Fitting a nanobody to a greasy, charge-dotted patch on a cupredoxin

A protein surface that is greasy in one spot and charged in the next sets a binder an awkward problem. Oily side chains must cover the oily ground without stranding charges, and polar groups must find partners or stay in water. The target here is a cupredoxin family copper-binding protein from Pseudomonadota, and the binder is a nanobody, a single antibody domain that makes contact mostly through its loops. Everything said below about structure and binding is a model's reasonable guess, computed and never measured at the bench.

Target sequence: MIPMRFTPLKARLRTASFALIAGLGLALAGQAAGAPGAVQVTIKDFDFQPMAVSVPVGGSVTWKNLDGEPHTVTSTDGSFRSAALDEDDTYTFKFSKPGVYSYICTIHPKMRATITVK
Starting nanobody: QVQLVESGGGVVQTGDSLMLSCTVSGHIFNENAIGWFRQTPRKQREFVAAIVTAFGLPIYGNSVKGRFTVSRDNAKNMVYLRMNSLKPEDTAVYFCAVLAESSDSKTKKYYYYYWGQGTQVTVSS

Predicted structure:
Amino acid sequence: MIPMRFTPLKARLRTASFALIAGLGLALAGQAAGAPGAVQVTIKDFDFQPMAVSVPVGGSVTWKNLDGEPHTVTSTDGSFRSAALDEDDTYTFKFSKPGVYSYICTIHPKMRATITVK
Amino acid sequence: QVQLVESGGGVVQTGDSLMLSCTVSGHIFNENAIGWFRQTPRKQREFVAAIVTAFGLPIYGNSVKGRFTVSRDNAKNMVYLRMNSLKPEDTAVYFCAVLAESSDSKTKKYYYYYWGQGTQVTVSS
């Protein structure tokens, strides 16, 4: 139950619109079919999980760091590079060109993975 | 034995600059990375900045990118953190750290940190 200041009429139609739109299902629509090619990679235990993923051209990959240590997501060809991702930080990149992209954590260069875009 | 000794902390005002220094034992100075973390009482330790030895390029946390600069002096075995445009949320104990690589195959982690004792930075509003 959202503790909203309830008022009866005009300005409160906007408030009611929020409540009705948030009518519980709208806040959850972020995962709808309108997000094709969205892939998540987890960074945990000094590893990218999964180590190899595919997305279509125009698709996105989101990395989330679950380690207590910082990590980066840095392509070997320079096409994408995150800042340091602290615990629970995320980085998202949208791929516009087909190809196989190798990447590492520059802090921990033994951490390696790939994205296939086709 | 390993020593990391921070200096240069203090009390400053919002918008000020401050430079921290860390003297690092020579035998670990050239390990995988050298840099800075910070800690407040209410939050987990936060990464600030580091120089990765193999690349020589600095890496920054999102909250400090564009305001802080990390650098190293190889002749003196020192790493520096220049903090510009300081904000009250930069108030923390700042720790120098060295990231080293484990050669022990029995270790699940490939990496570990050496930590300094920390230096307090307080930014008044």

Numbering simply runs along each chain as shown, not by an antibody scheme. On the target, F6, F46, P70, A84, I107 and P109 offer hydrophobic surface, while K10, D45, E69 and D86 scatter charge among them. In the starting model, the nanobody's second loop (CDR2) lays V52, F55 and I59 over the target's T72, A84, T106 and I107. Its long third loop (CDR3) brings L99 to I107, E101 to K110, and Y111 to F46 and H108. The framework helps too, with F37 and F47 against P70.

Problem: What happens when I59M, L99I, E101R and K109Y arrive together? In the parent, I59 packs against the target's T72, A84 and I107, L99 against I107, and K109 against F46, while E101 forms a salt bridge with K110.

Solution: The set is computed to be strongly unfavorable, and the parent stays. The model finds no pose it trusts, so the new contacts can't be read. One likely contributor is E101R, which puts a positive charge where a negative one had faced the target's lysine.

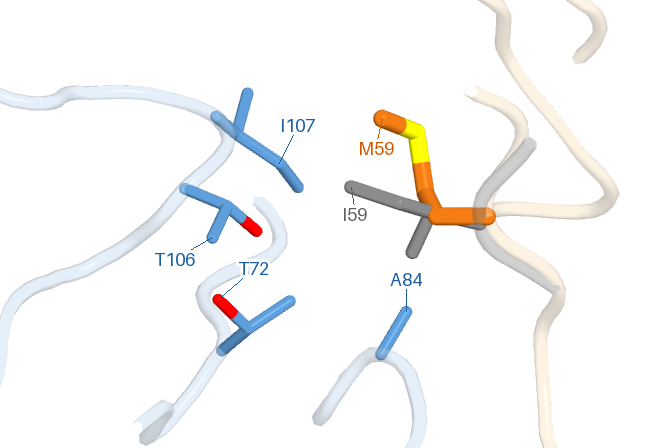
I59M laid onto the parent's pose, near target residues T72, A84, T106 and I107, with the old side chain gray, the new one orange and the target's residues blue. Each close-up shows one of several predicted models, with close polar atoms joined by dashes; the text follows the consensus of the predictions, so the two can differ.

Problem: Can a large aromatic ring replace a small side chain in the middle of CDR2? The only swap is V52Y, at a valine that packs on the target's T106 and I107.

Solution: V52Y is predicted to bind more weakly, so the valine stays. Y52 reaches I104 and P109 instead, and the whole pose shifts. A33 now meets I107 and the backbone of P58 bonds to R81, but F37 leaves P70, F47 loses its backbone hydrogen bond to D86, and Y60 loses its backbone pairing with A84. The ring is probably too bulky for the valine's place.

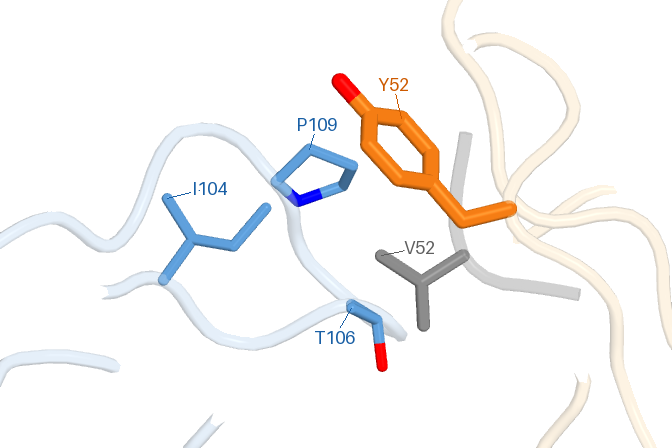
V52Y, with the old binder laid onto the new pose, near target residues I104, T106 and P109.

Problem: How does the site respond to F55Y, I59R and E101D? F55 rests on the target's T106, I59 covers T72, A84 and I107, and E101 pairs with K110.

Solution: This trio is predicted to bind much more weakly, and the parent is unchanged. No reliable pose emerges. E101D keeps its negative charge on a shorter side chain, whereas I59R sets a positive charge into a hydrophobic contact, which seems the harsher change. The trial cannot separate the three.

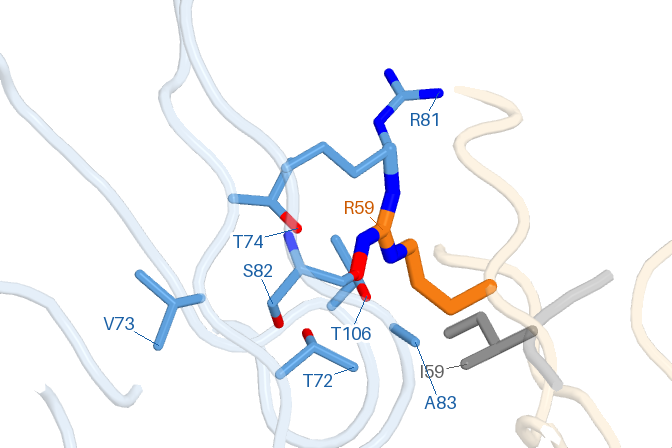
I59R near target residues T72, T74, R81, A83 and T106.

Problem: Do F55I, I59V, L99R and Y111S suit the same surface? The old side chains touch T106 (F55), T72, A84 and I107 (I59), I107 (L99), and F46 with H108 (Y111).

Solution: Together they are computed to be unfavorable, and none is kept. The model again gives no dependable pose. The first two swaps stay hydrophobic, but L99R brings a charge to the spot facing I107 and Y111S removes an aromatic ring from beside F46. Either could plausibly hurt.

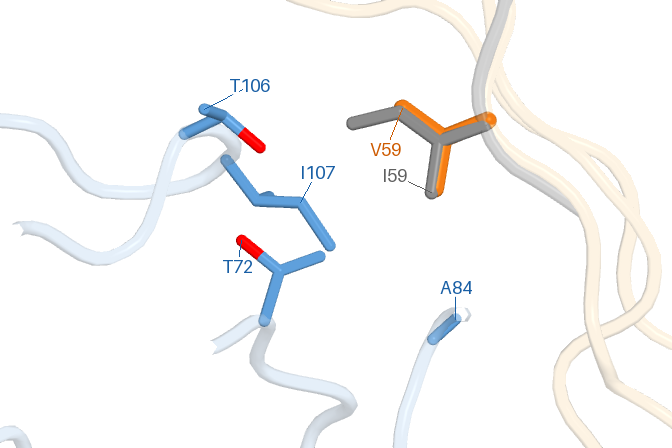
I59V laid onto the parent's pose, near target residues T72, A84, T106 and I107.

Problem: Can the aromatic end of CDR3 be rearranged with Y111W and Y113F, alongside I59V in CDR2? Y111 packs on the target's F46 and H108, Y113 only grazes E69, P70 and H108, and I59 sits on T72, A84 and I107.

Solution: The combination is predicted to bind more weakly, leaving the parent in place. V59 keeps every contact of the isoleucine. W111, however, holds no steady contact, while F113 moves onto R5 and the neighboring Y110 takes up H108 and K110. The bulkier tryptophan may simply not fit where the tyrosine did.

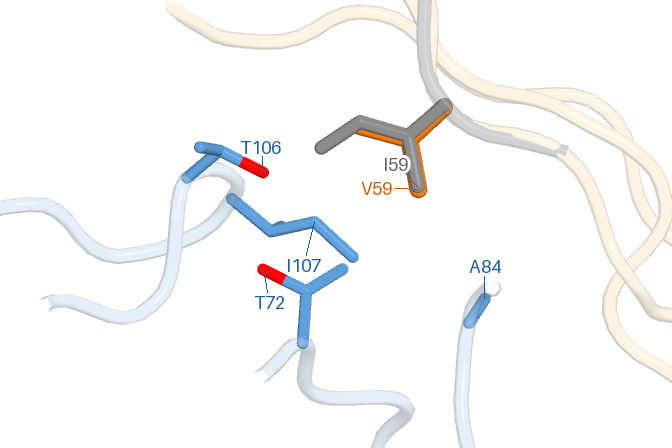
I59V, with the old binder laid onto the new pose, near target residues T72, A84, T106 and I107.

Problem: What if CDR2 turns small and polar? V52S and I59S replace side chains that cover the target's T106 and I107, with I59 also on T72 and A84. K108H comes along at a CDR3 position without steady contact.

Solution: The trial is computed to be unfavorable, and the parent carries on. No pose is trustworthy enough to describe. Serine offers little hydrophobic surface, so losing the greasy cover over I107 is a reasonable suspect.

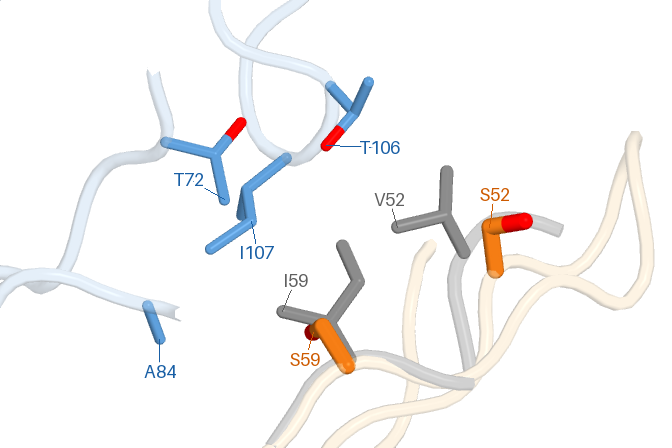
I59S and V52S laid onto the parent's pose, near target residues T72, A84, T106 and I107.

Problem: Can CDR3 gain by adding surface and dropping a charge? The swaps are L99Y, E101Q, K108Y and Y113I. L99 packs on the target's I107, E101 packs on and pairs with K110, K108 has no steady contact, and Y113 only brushes E69, P70 and H108.

Solution: Despite some new contacts, this version is predicted to bind more weakly and is set aside. Y99 covers P70 as well as I107, and Y108 lies against K110. Q101 still touches K110, but, being uncharged, it cannot keep the salt bridge. V52 also slips off I107. Those losses may outweigh the gains.

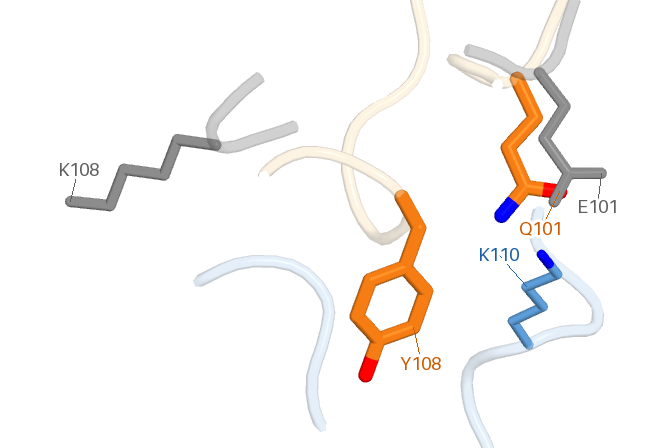
K108Y and E101Q, with the old binder laid onto the new pose, near target residue K110.

Problem: What does a negative charge do in CDR2? V52E replaces the valine on the target's T106 and I107, joined by T53V, K106D and Y110T at positions without steady contact.

Solution: The set is predicted to bind more tightly, and all four swaps enter the parent. E52 keeps T106 and I107 and adds a salt bridge with R81. V53 packs on P109 and pairs backbone to backbone with T106, as does A54. I59 lets go of T72 and Y60 of A84, while D106 and T110 touch nothing steadily. Opposite charges meeting at R81 probably help, though the swaps were not tested apart.

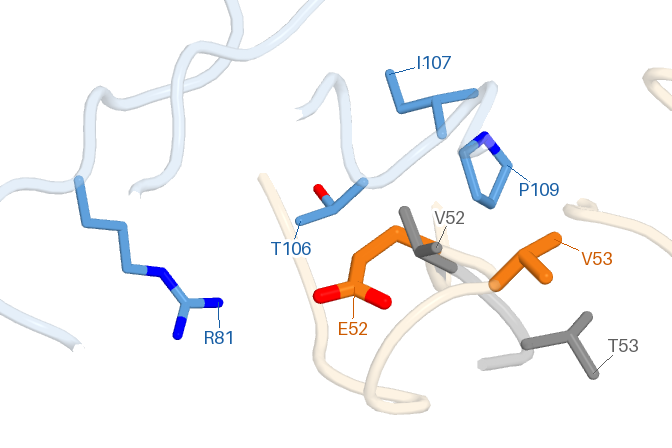
V52E and T53V, with the old binder laid onto the new pose, near target residues R81, T106, I107 and P109.

Problem: Does the new glutamate need its charge? E52Q tests a close, neutral relative, together with F55Y and S105A. E52 pairs with the target's R81 and packs on T106 and I107, F55 packs on T106, and S105 is out of contact.

Solution: The trio is computed to be strongly unfavorable, so E52 remains. The side chain of Q52 bonds to the backbone of T106, but the salt bridge is gone and Y55 finds no steady contact. The pose shifts as well: F47 loses D86, and V53 loses both its pairing with T106 and its hold on P109. New packing by F47, L57 and I59 doesn't appear to compensate.

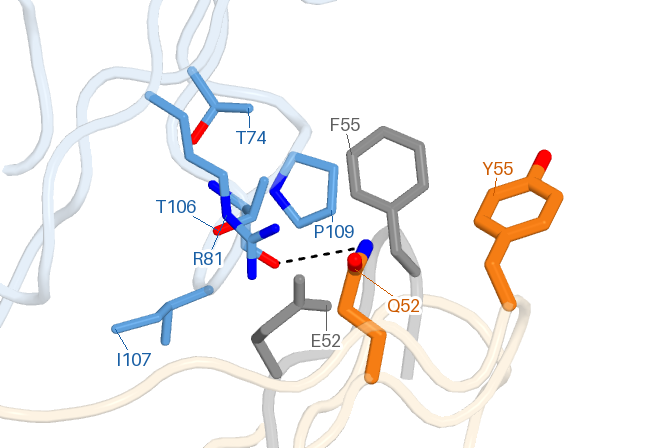
E52Q and F55Y near target residues T74, R81, T106, I107 and P109.

Problem: What if position 52 is greasy again while CDR3 gains a negative charge? The swaps are E52L, Y111E and Y114S. E52 holds the target's R81, T106 and I107, Y111 packs on F46 and H108, and Y114 has no steady contact.

Solution: This set is predicted to bind more weakly, and the parent is kept. L52 retains only T106. E111 ends up close to the target's E69, where like charges should repel. V53 and A54 lose their backbone bonds with T106, although Y60 recovers its pairing with A84.

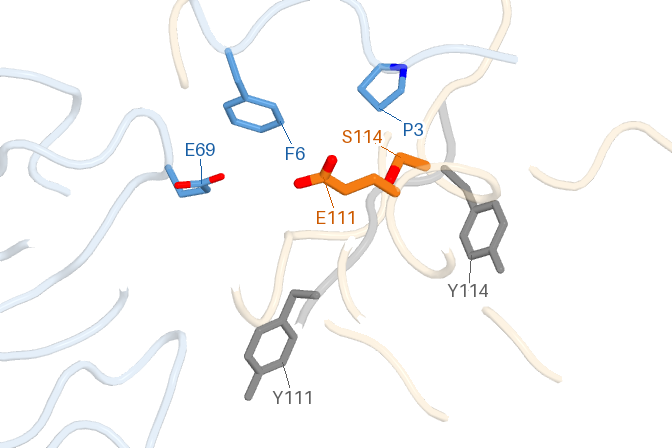
Y111E and Y114S, with the old binder laid onto the new pose, near target residues P3, F6 and E69.

Problem: How much side chain can be trimmed? V53G and F55S shrink CDR2, and Y111M trades a ring for a flexible chain. V53 packs on the target's P109 and pairs with T106 through its backbone, F55 covers T106, and Y111 covers F46 and H108.

Solution: The three together are predicted to bind much more weakly, and none is carried forward. The model offers no pose worth interpreting. Glycine and serine both give up hydrophobic surface, which may be part of the cost.

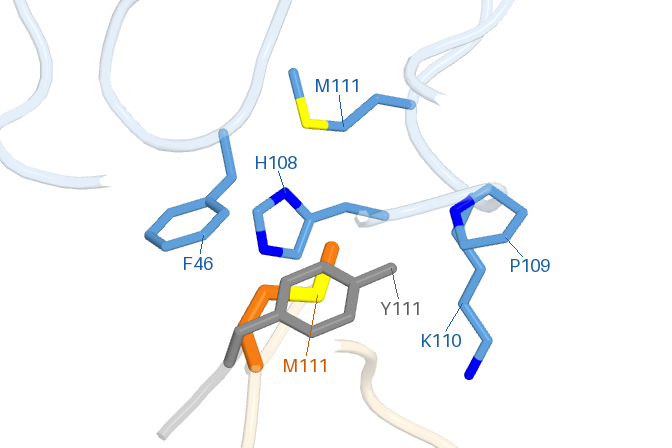
Y111M near target residues F46, H108, P109 and K110.

Problem: Can rings in CDR2 do better? E52H and A54Y put them there, with Y114I in CDR3. E52 pairs with the target's R81 and packs on T106 and I107, A54 pairs with and packs on T106, and Y114 is out of contact.

Solution: The answer is computed to be unfavorable, and the parent holds. The side chain of H52 bonds to the backbone of T106 and packs on T106 and P109, yet Y54 touches nothing steadily. N32 and A33 pick up H108 and I107 as the pose moves, while V53 loses T106 and P109. Tyrosine is probably too large for the alanine's position.

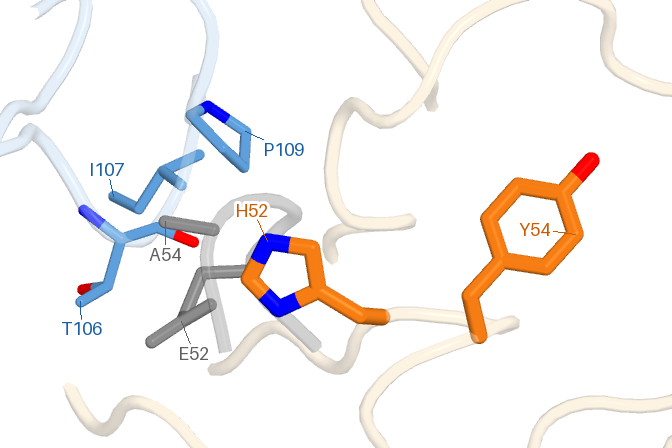
E52H and A54Y, with the old binder laid onto the new pose, near target residues T106, I107 and P109.

Problem: Will more polar side chains help at the edges? F55N, L57E, S105D and D106T are tried together. F55 packs on the target's T106, L57 barely reaches R81, and the other two make no steady contact.

Solution: They are predicted to bind more weakly, so the parent does not change. N55 merely skims T106, and E57 comes no closer to R81 than the leucine did. E52 gains a hydrogen bond to T106 but leaves I107, and K109 loses a salt bridge with D47. Asparagine's small polar group is likely a poor stand-in for phenylalanine's ring.

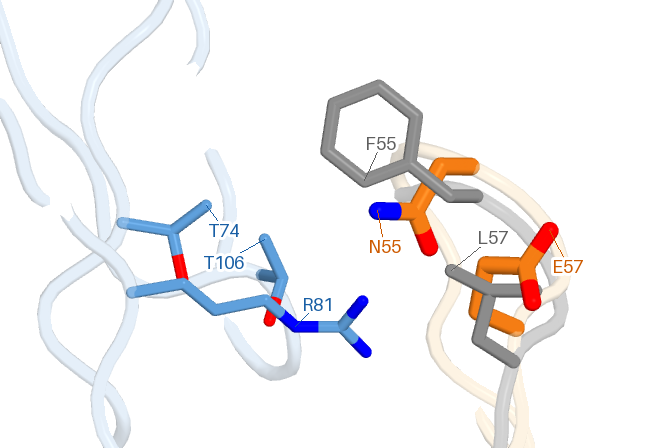
F55N and L57E near target residues T74, R81 and T106.

Problem: Is the leucine at the start of CDR3 worth its contacts? L99T is tested alone. In the parent, L99 packs on the target's I107 and H108.

Solution: L99T is predicted to bind much more tightly and joins the parent. T99 itself makes no steady contact. Around it the pose shifts: V53 adds I107 and K109 packs on F46, while K109 gives up its salt bridge with D47 and I59 leaves A84. The smaller side chain may let the loops settle differently, but these modest exchanges do not fully explain so large a gain.

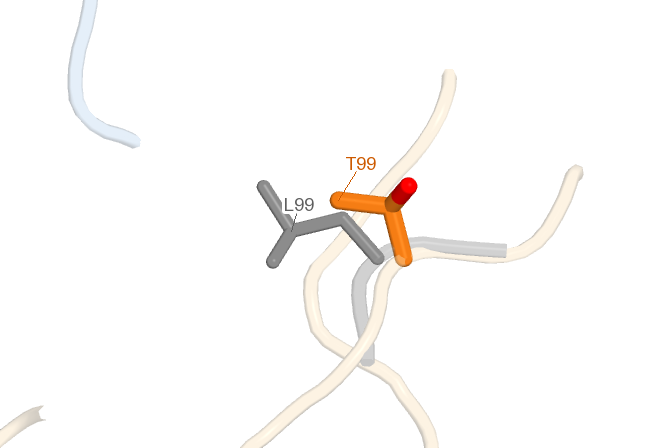
L99T, with the old binder laid onto the new pose and no target residue close enough to be drawn.

Problem: Which of these contacts can be given up? The swaps are F55T, T107E, K108L and Y112N. F55 packs on the target's T106, T107 bonds to K110, K108 pairs with D47, and Y112 packs on P70 while its backbone bonds to E69.

Solution: The set is computed to be roughly neutral, and the parent stays as it is. T55 only skims R81 and T106, and the other new residues have no steady contact. In the shifted pose, T99 bonds to and packs on H108 and I59 regains A84, but E52, V53 and I59 all leave I107. Gains and losses seem to cancel.

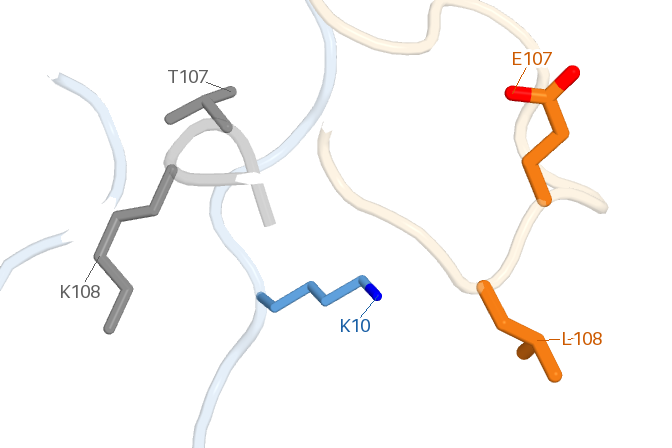
K108L and T107E, with the old binder laid onto the new pose, near target residue K10.

Problem: Do the CDR3 tyrosines need their hydroxyl groups, or even their rings? Y111I and Y112F ask, with S105P at a position out of contact. Y111 packs on the target's F46 and E69, while Y112 packs on P70 and bonds to E69 through its backbone.

Solution: The trio is predicted to bind more tightly, and all of it is carried forward. I111 and F112 keep exactly the contacts of the tyrosines, and P105 still touches nothing steadily. The contact picture therefore doesn't explain the gain, though it suggests that neither hydroxyl is needed to hold these positions.

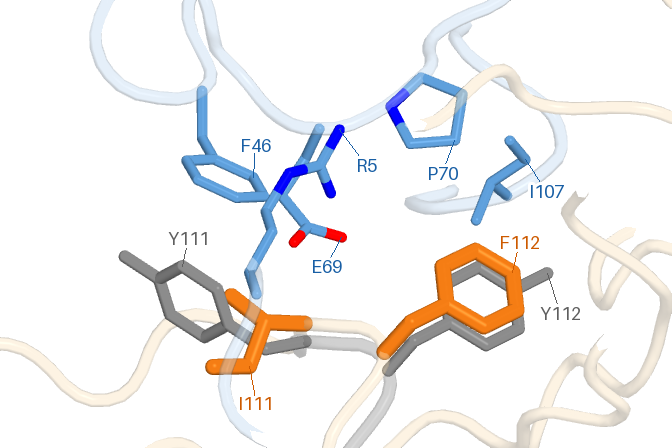
Y111I and Y112F near target residues F46, E69, P70 and I107.

Problem: Can the refreshed loops take V53M, I111T, F112Y and Y113F? V53 packs on the target's I107 and P109 and pairs with T106, I111 covers F46 and E69, F112 covers P70 and bonds to E69 through its backbone, and Y113 has no steady contact.

Solution: Together they are predicted to bind much more weakly, and the parent is retained. No confident arrangement is available to inspect. I111T gives up hydrophobic surface opposite F46, one plausible cause among several.

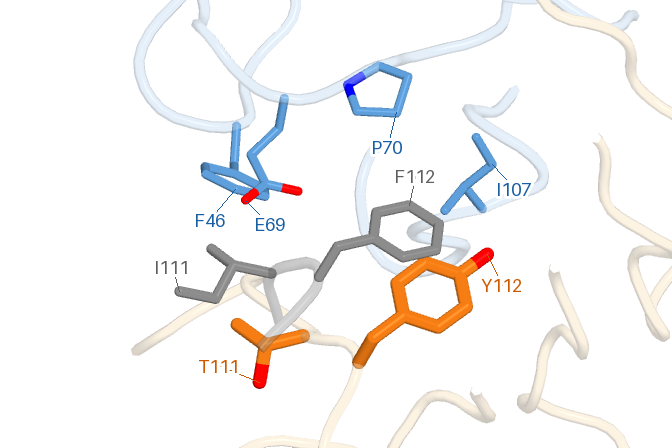
F112Y and I111T near target residues F46, E69, P70 and I107.

Problem: What if contacts are enlarged in CDR2 while a charge enters CDR3? The swaps are A54I, I59H and I111D. A54 packs on the target's T106 and P109 and pairs with T106, I59 sits on T72 and I107, and I111 on F46 and E69.

Solution: The set is computed to be strongly unfavorable, and the parent stands. I54 adds I104 but loses the backbone pairing, and H59 gains A83 and A84, including a side-chain bond to the backbone of A84. D111, by contrast, has no steady contact, and F47 leaves A84 and D86. A negative charge suits neither greasy F46 nor acidic E69, which may be why position 111 lets go.

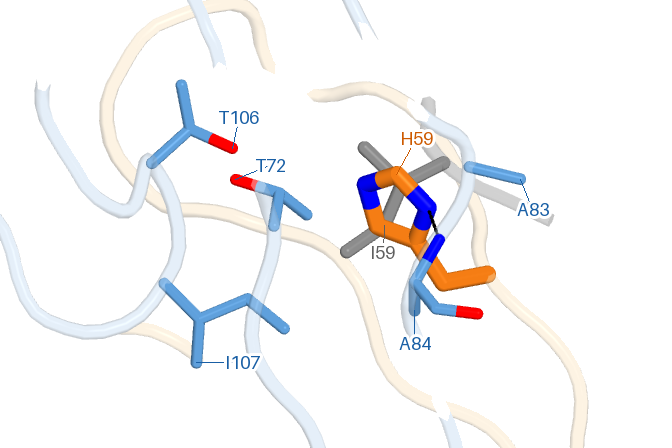
I59H near target residues T72, A83, A84, T106 and I107.

The overall best is therefore the parent that came out of the S105P, Y111I and Y112F trial. It also carries V52E, T53V, K106D, Y110T and L99T, and is predicted to bind much more tightly than the starting nanobody.

Final nanobody: QVQLVESGGGVVQTGDSLMLSCTVSGHIFNENAIGWFRQTPRKQREFVAAIEVAFGLPIYGNSVKGRFTVSRDNAKNMVYLRMNSLKPEDTAVYFCAVTAESSDPDTKKTIFYYWGQGTQVTVSS

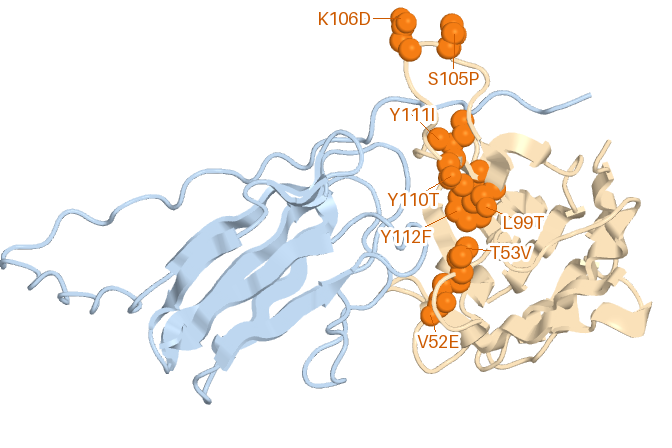
The whole final complex, with the target pale blue, the binder pale orange, and the side chains that differ from the start as orange spheres.

What does this target want from a binder? The predictions favor a compact, mostly hydrophobic CDR2 over T106, I107 and P109, with V53 and A54 small enough to pair with T106 through their backbones. Larger side chains at either position appear only in losing sets. Position 52 favors glutamate over the glutamine, leucine and histidine tried later, always in company; its salt bridge with R81 is not among the final contacts, so charge alone may not be the reason. I59 is best left as isoleucine. F55 looks useful on T106, though a set containing F55T came out even.

In CDR3, position 99 gives the clearest lesson, since threonine won there alone: filling that spot with leucine is not required. Position 111 favors isoleucine against F46 and E69, and acidic residues there look like a poor choice. F112 covers P70, while its backbone bonds to E69. The framework adds F37 and F47 at P70, and Y60 pairs with A84. Above all, the predictions advise against putting charge or bulk into the greasy contacts, and against judging a swap by its own contacts alone, because the whole pose can move.